The target was an AMP-binding enzyme C-terminal domain-containing protein from unclassified Candidatus Hydrogenedentes, with the sequence: MFKTGGENVFPCEIETVLEAHPAVLYSAVIAAPDNIYDEVAHAHVMVVPGAKVTVEELEAWCREHLASFRVPRILRIHPSLPLLASGKVDKLRLREMTEET

The starting design was a 73-residue minibinder: SFERDLAELFRRVNEIVEKYEGIDGYAALDEIRVLAEEFRKSDAGAVAERVAEGFGPYAAHIERERREALLNQ

The two are predicted to dock like this:
Amino acid sequence: MFKTGGENVFPCEIETVLEAHPAVLYSAVIAAPDNIYDEVAHAHVMVVPGAKVTVEELEAWCREHLASFRVPRILRIHPSLPLLASGKVDKLRLREMTEET
Amino acid sequence: SFERDLAELFRRVNEIVEKYEGIDGYAALDEIRVLAEEFRKSDAGAVAERVAEGFGPYAAHIERERREALLNQ
């Protein structure tokens, strides 16, 4: 859980909505710093093999199914995400891979 | 190793997808389900299960869009 403009945001709620999209195989939502809202959602998506979906389509999907403060500020589609043998996304490794220093 | 099994899983999945691209999404789904059972006891078994589960709705989505496109010609 993190806060966006004083509202509680649970990454799993966003991930559930994204993974309900037929083209989405895995997703992971990471809280990222924001000068105005404290933290905002960054969504990282791996699509079903062969799927041809755009970031814009997934953003529109989120707007249709989430309250506005829960919609990811940034959404990226990746060729692959770091996975665990349990079949979950390795968020610790994803955060390390996406941090820019 | 998980990494080796995972790489082989996705290599095999991509082959199936290419085989049926533009032809038959449900046939691809059938083969992916067989493949996921083949990988069930490997280190990538949980990911294989998720791939088969995720491909079902996608195959249905693609076939529906193909039908809708044909109706609009």

The site was largely nonpolar. From binder helix 1, Phe2 and Leu6 met the target loop that includes Leu83, Phe10 covered target Leu25, Met46 and Pro49, and Val13 and Val17 also rested on that proline. Binder helix 3 ran from target Ser86, past the strand residues Tyr26 and Leu25, to the target loops bearing Pro22 and Val48.

All structures and binding effects described here were computed, not measured. Each variant was built on the incumbent, the best design at that point, and compared with it. Residues belong to the binder unless assigned to the target.

The first variant combined V51W, F55W and H61V in helix 3. Val51 had grazed target Leu25, while Phe55 and His61 had rested on target Val48 and Pro22, respectively. The prediction was severely impaired binding. No reliable pose emerged; two tryptophans may have crowded the interface, but the three effects could not be separated.

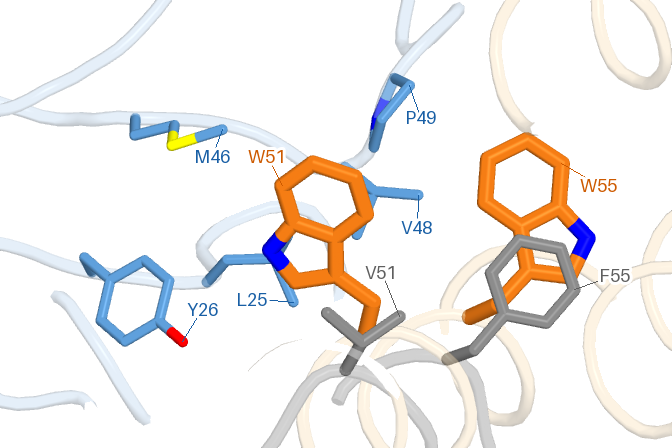
F55W and V51W near target Leu25, Tyr26, Met46, Val48 and Pro49, with old side chains gray, new ones orange and target residues blue. In every panel, a dashed line is a polar contact in that particular model; a bond that most other predictions lack is treated as absent in the text.

F55P alone replaced the ring that had lain against target Val48. The binder was now predicted to bind far less readily. Pro55 made no lasting contact, and Tyr58 lost its packing against target Pro22 and Ala23 and its hydrogen bond to target Gly50. Proline, which lacks a backbone NH, may have distorted this part of helix 3.

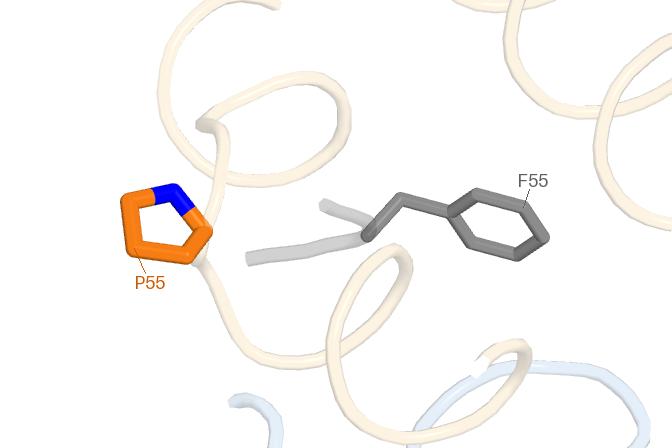
F55P, with the old binder superimposed on the new pose and no target residue near enough to draw.

F2Y added a hydroxyl to the ring that had contacted target Leu83, Leu84 and Ala85. With it in place, the binder fell far below the incumbent in predicted binding. Tyr2 kept those contacts and hydrogen-bonded to the backbone of target Leu83 and Leu84, but Leu6, Phe10 and Val47 lost contact with target Leu83, Leu25 and Tyr26, respectively. Satisfying the hydroxyl apparently cost packing elsewhere.

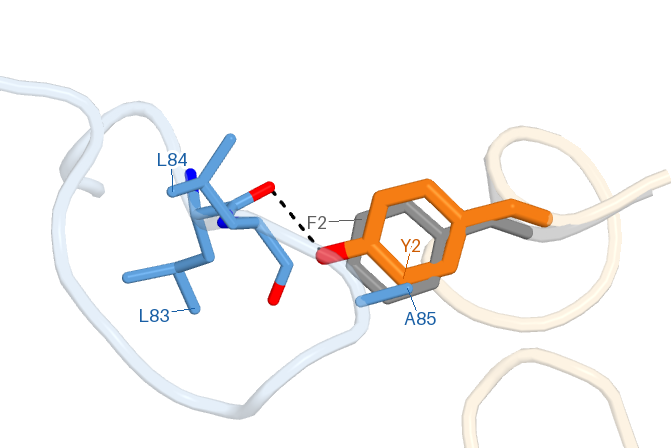
F2Y beside target Leu83, Leu84 and Ala85.

V51E placed a carboxylate where valine had lightly touched target Leu25. The substitution greatly loosened modelled binding. The binder adopted a different pose, with Glu51 against target Cys12, possibly because a charge was poorly tolerated beside the original nonpolar patch.

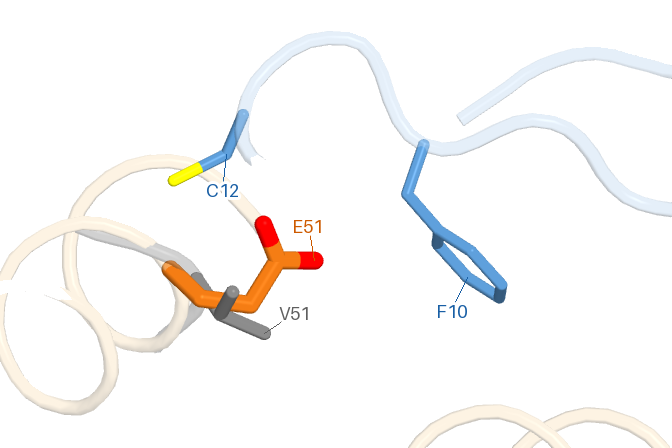
V51E with target Phe10 and Cys12, the old binder superimposed on the new pose.

N14K lengthened a helix 1 side chain that had only just reached target Pro49. Computed binding was essentially unaltered, and the substitution was not retained. Lys14 lay against that proline, Val17 shifted to target Gly50, and Phe10 traded target Leu25 for Leu83. Arg50 gained a salt bridge to target Glu19, while Tyr58 lost its hydrogen bond to target Gly50. These changes may have cancelled out.

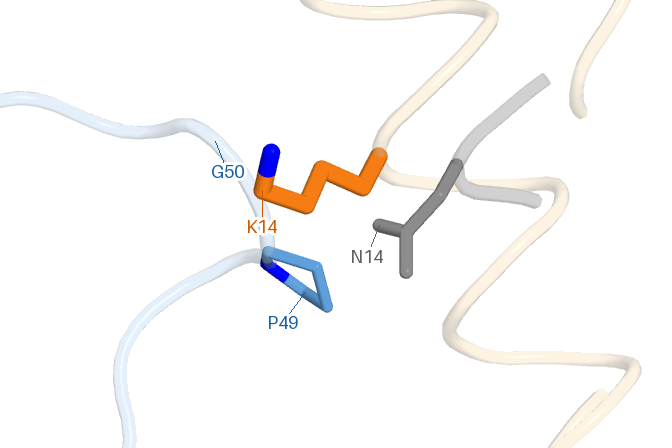
N14K beside target Pro49 and Gly50.

L6Y put an aromatic ring in place of the leucine that had met target Leu83. This variant was predicted to bind much less readily. It had no dependable pose, suggesting that tyrosine was too bulky or too polar for the position.

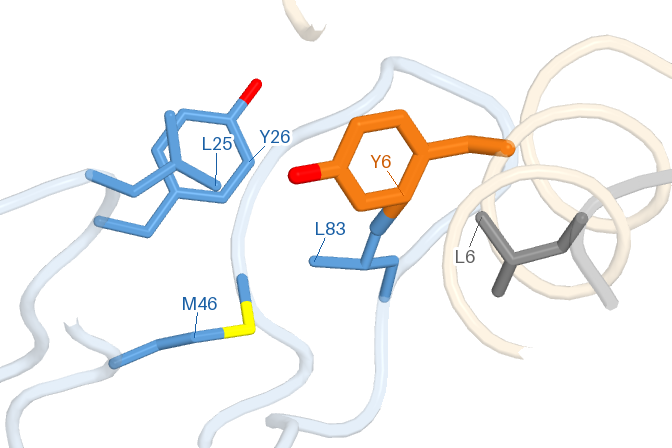
L6Y with target Leu25, Tyr26, Met46 and Leu83.

V51G removed the side chain that had brushed target Leu25. In predicted binding, the variant trailed the incumbent by a wide margin. It could not be placed with confidence, which so marginal a contact did not explain. Together with V51E, this suggested that valine supported the binder's own nonpolar packing.

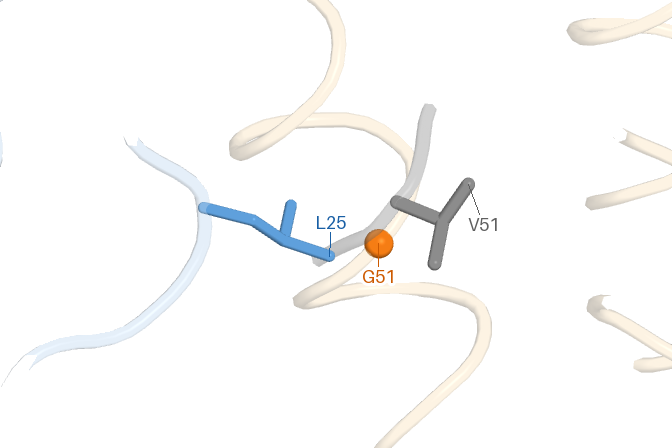
V51G near target Leu25, with the variant superimposed on the earlier pose.

F10I, R50K and H61R were introduced together. Phe10 had covered target Leu25, Met46 and Pro49, and His61 had touched target Pro22. Arg50 had lain along target Leu25 and Tyr26, hydrogen-bonding to the leucine's backbone. The set sharply loosened predicted binding. Without a trustworthy pose, the loss could not be traced to any one substitution.

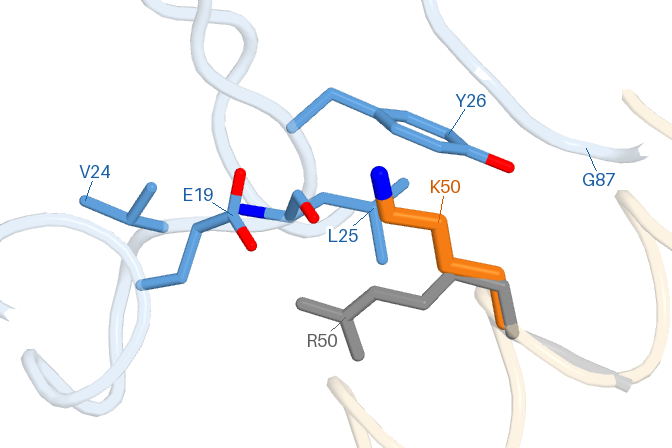
R50K with target Glu19, Val24, Leu25, Tyr26 and Gly87, the variant superimposed on the earlier pose.

R50W changed only the arginine that had engaged target Leu25 and Tyr26. The calculation indicated heavily impaired binding. No pose was well defined; the large, rigid indole perhaps could not fit against the strand while preserving the backbone hydrogen bond.

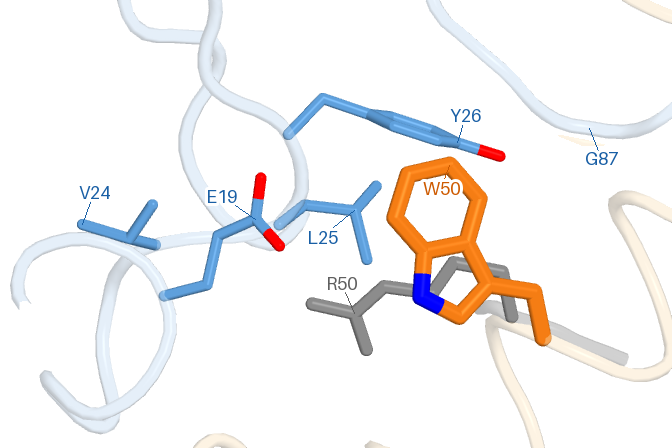
R50W near target Glu19, Leu25 and Tyr26, with the variant overlaid on the earlier pose.

Another variant combined V47I, R50K and Y58F. Val47 had touched target Tyr26 and Leu83, and Arg50 had bonded to the backbone of target Leu25. Tyr58 had spanned target Pro22, Ala23, Val48, Gly50 and Ala51, hydrogen-bonding to the glycine's backbone. The binder was predicted to bind less readily. Lys50 and Phe58 kept their packing but lost both hydrogen bonds, and Ile47 retained only target Leu83. Leu6 and Phe10 also parted from target Leu83 and Leu25, respectively. Any of these losses could have contributed.

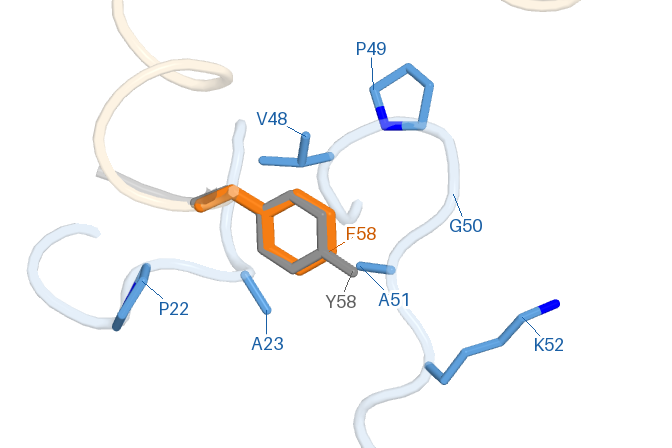
Y58F among target Pro22, Ala23 and Val48 through Lys52.

L6H set an imidazole where leucine had contacted target Leu83. With this substitution, modelled binding fell far short of the incumbent's. The pose was uncertain. As with L6Y, a ring bearing polar atoms seemed a poor replacement for aliphatic packing.

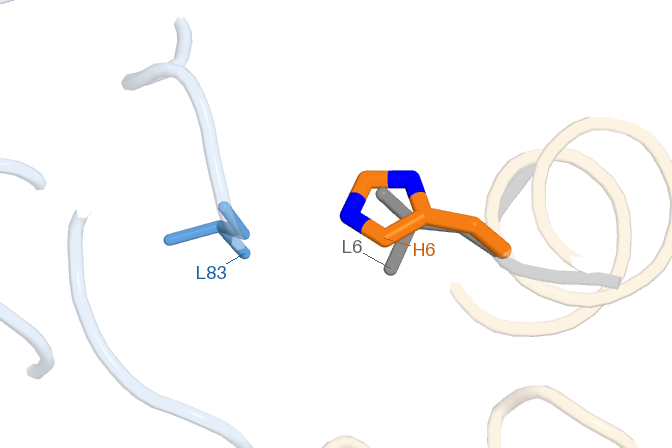
L6H beside target Leu83, with the variant overlaid on the earlier pose.

F2I exchanged the ring on target Leu83, Leu84 and Ala85 for a branched aliphatic group. It weakened predicted binding drastically. No reliable pose was found; isoleucine probably lacked the reach and flat face needed to cover this loop.

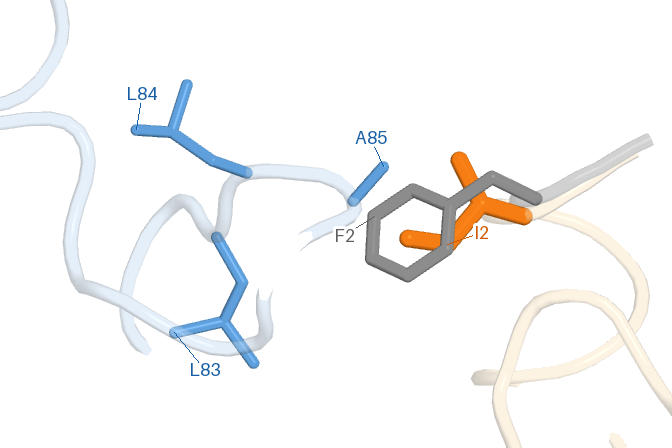
F2I with target Leu83, Leu84 and Ala85.

Y58E replaced the tyrosine that had bridged the target's Pro22 and Val48 loops. The computed result was greatly impaired binding. The binder had no settled placement, plausibly because a broad ring had given way to a charge in a mostly nonpolar setting.

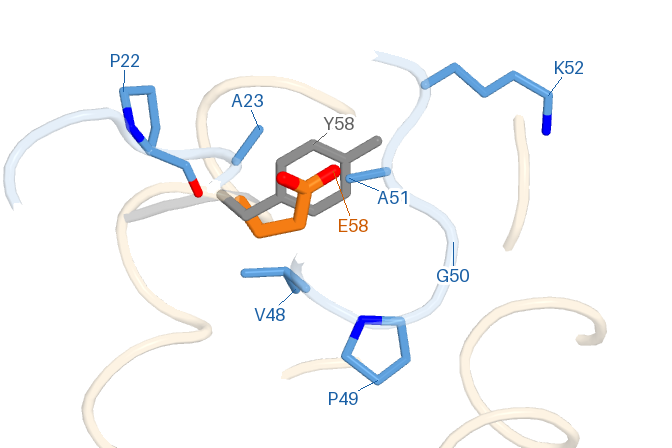
Y58E near target Pro22, Ala23 and Val48 through Lys52, with the variant superimposed on the earlier pose.

G54R added a long cationic side chain where glycine had scarcely contacted target Pro22, Leu25 and Val48. The binder was predicted to bind about as before, and the starting design remained the incumbent. Arg54 lay on target Leu25 and hydrogen-bonded to the backbone of target Glu19, His21 and Val24. Arg50 paired with target Glu19 and Val51 closed on target Leu25, while Val47 lost target Tyr26. The contacts did not explain the absence of a gain.

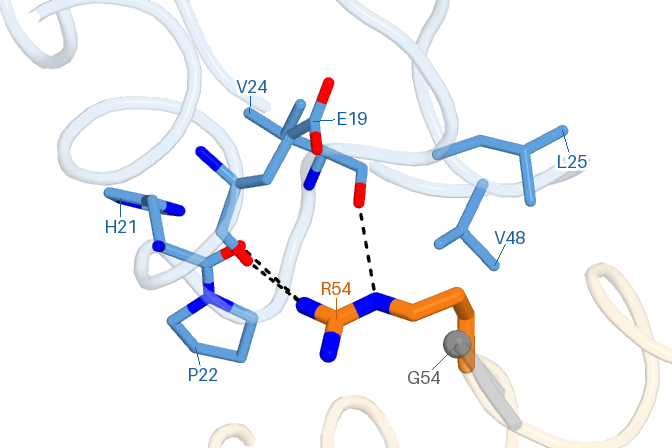
G54R with target Glu19, His21, Pro22, Val24, Leu25 and Val48.

F10A, A46N and F55I altered both contacting helices. Phe10 had rested on target Leu25, Met46 and Pro49, Ala46 on target Ser86, and Phe55 on target Val48. The variant greatly underperformed the incumbent in predicted binding. No credible pose remained. The loss of two aromatic surfaces was a plausible cause, although Asn46 could not be excluded.

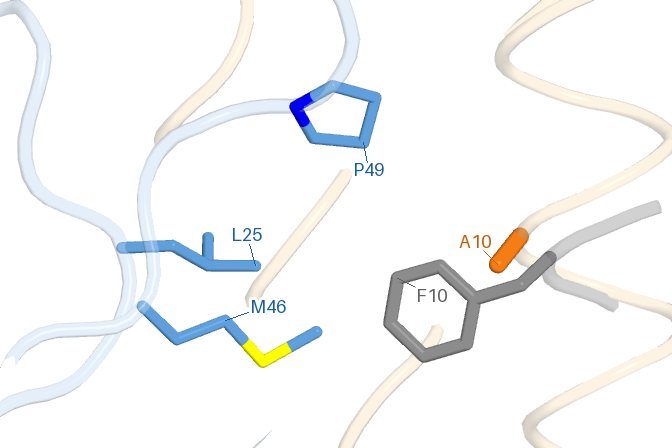
F10A near target Leu25, Met46 and Pro49, with the variant overlaid on the earlier pose.

P57R replaced a helix 3 proline that had sat against target Pro22. The substitution tightened predicted binding, and this variant became the incumbent. Arg57 hydrogen-bonded to the backbone of target Glu19, Ala20 and His21, at the end of a helix, where exposed carbonyls probably suited its positive guanidinium group. Arg50 gained a salt bridge to target Glu19, and Phe55 reached target Pro49. Phe10, Val47 and Tyr58 lost contact with target Leu25, Tyr26 and Pro22, respectively.

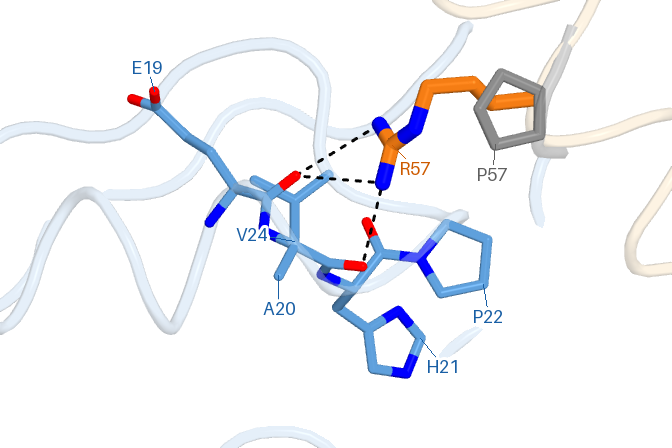
P57R beside target Glu19, Ala20, His21, Pro22 and Val24.

On this background, R50H replaced the arginine that had paired with target Glu19 and engaged target Leu25 and Tyr26. Modelled binding was effectively unchanged, and the incumbent stood. His50 lost the salt bridge but kept the packing and the hydrogen bond to the backbone of target Leu25, implying that the strand contacts mattered more than the charge pair.

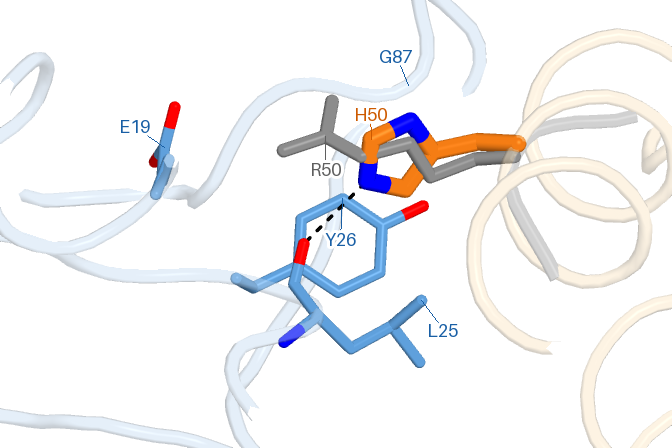
R50H with target Glu19, Leu25, Tyr26 and Gly87.

G25A, R50H and G54R were then added together to the P57R design. Gly25, in helix 2, had made no persistent target contact. Arg50 had engaged target Glu19, Leu25 and Tyr26, and Gly54 had skimmed target Pro22, Leu25 and Val48. The binder was now predicted to bind more readily, and all three substitutions were kept. His50 preserved the strand contacts, while Arg54 lay on target Leu25 and bonded to the backbone of target Glu19. Phe10 and Val51 gained packing against target Leu25, and Glu21 formed a salt bridge with target Lys52. Phe55 left target Pro49, and Arg57 and Tyr58 lost hydrogen bonds to the backbone of target Ala20 and Lys52, respectively.

R50H and G54R had each been neutral alone, although G54R had been tested without Arg57. Histidine may have eased crowding among neighbouring positive charges, or Ala25, still without lasting target contact, may have stabilized helix 2. No variant distinguished these possibilities.

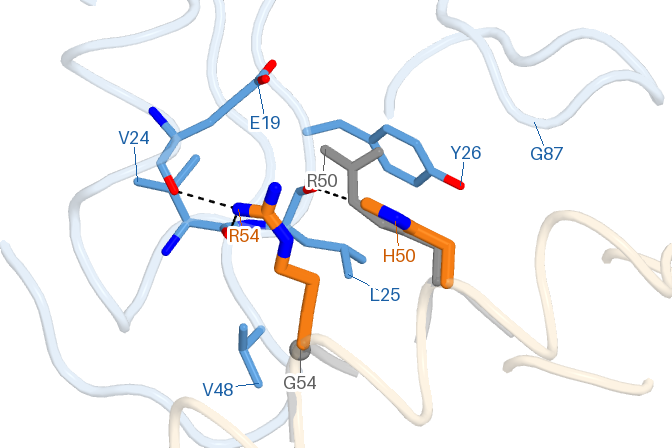
R50H and G54R with target Glu19, Val24, Leu25, Tyr26, Val48 and Gly87.

The best design overall carried G25A, R50H, G54R and P57R. Its predicted binding was far better than that of the starting design, and its interface was modelled with confidence. Its sequence was: SFERDLAELFRRVNEIVEKYEGIDAYAALDEIRVLAEEFRKSDAGAVAEHVAERFGRYAAHIERERREALLNQ

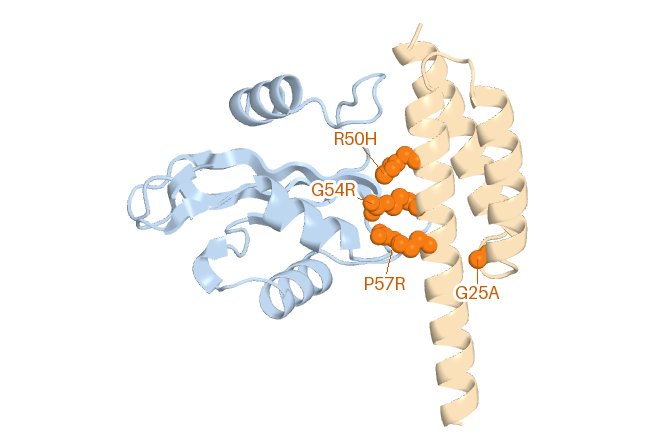
The whole final complex, with the target pale blue, the binder pale orange and side chains differing from the start as orange spheres.

Taken together, the predictions favored a closely fitted nonpolar face: Phe2 and Leu6 on the target's Leu83 loop, Phe10 on target Leu25 and Met46, Val51 beside target Leu25, and Phe55 and Tyr58 around target Val48. The case for Phe10 rested only on contacts and combined substitutions. The predictions disfavored tyrosine or isoleucine at binder position 2, polar rings at 6, tryptophan at 50, glycine or glutamate at 51, proline at 55 and glutamate at 58.

Alongside that face, they favored hydrogen-bond donors directed at the target backbone: histidine or arginine at binder position 50 for target Leu25, and arginine at 57 for the helix end around target Glu19. Arg54 was part of a gain only in company with Ala25, His50 and Arg57. Extra hydrogen bonds did not by themselves ensure better predicted binding, and the favored designs added them while keeping the original aromatic and leucine anchors.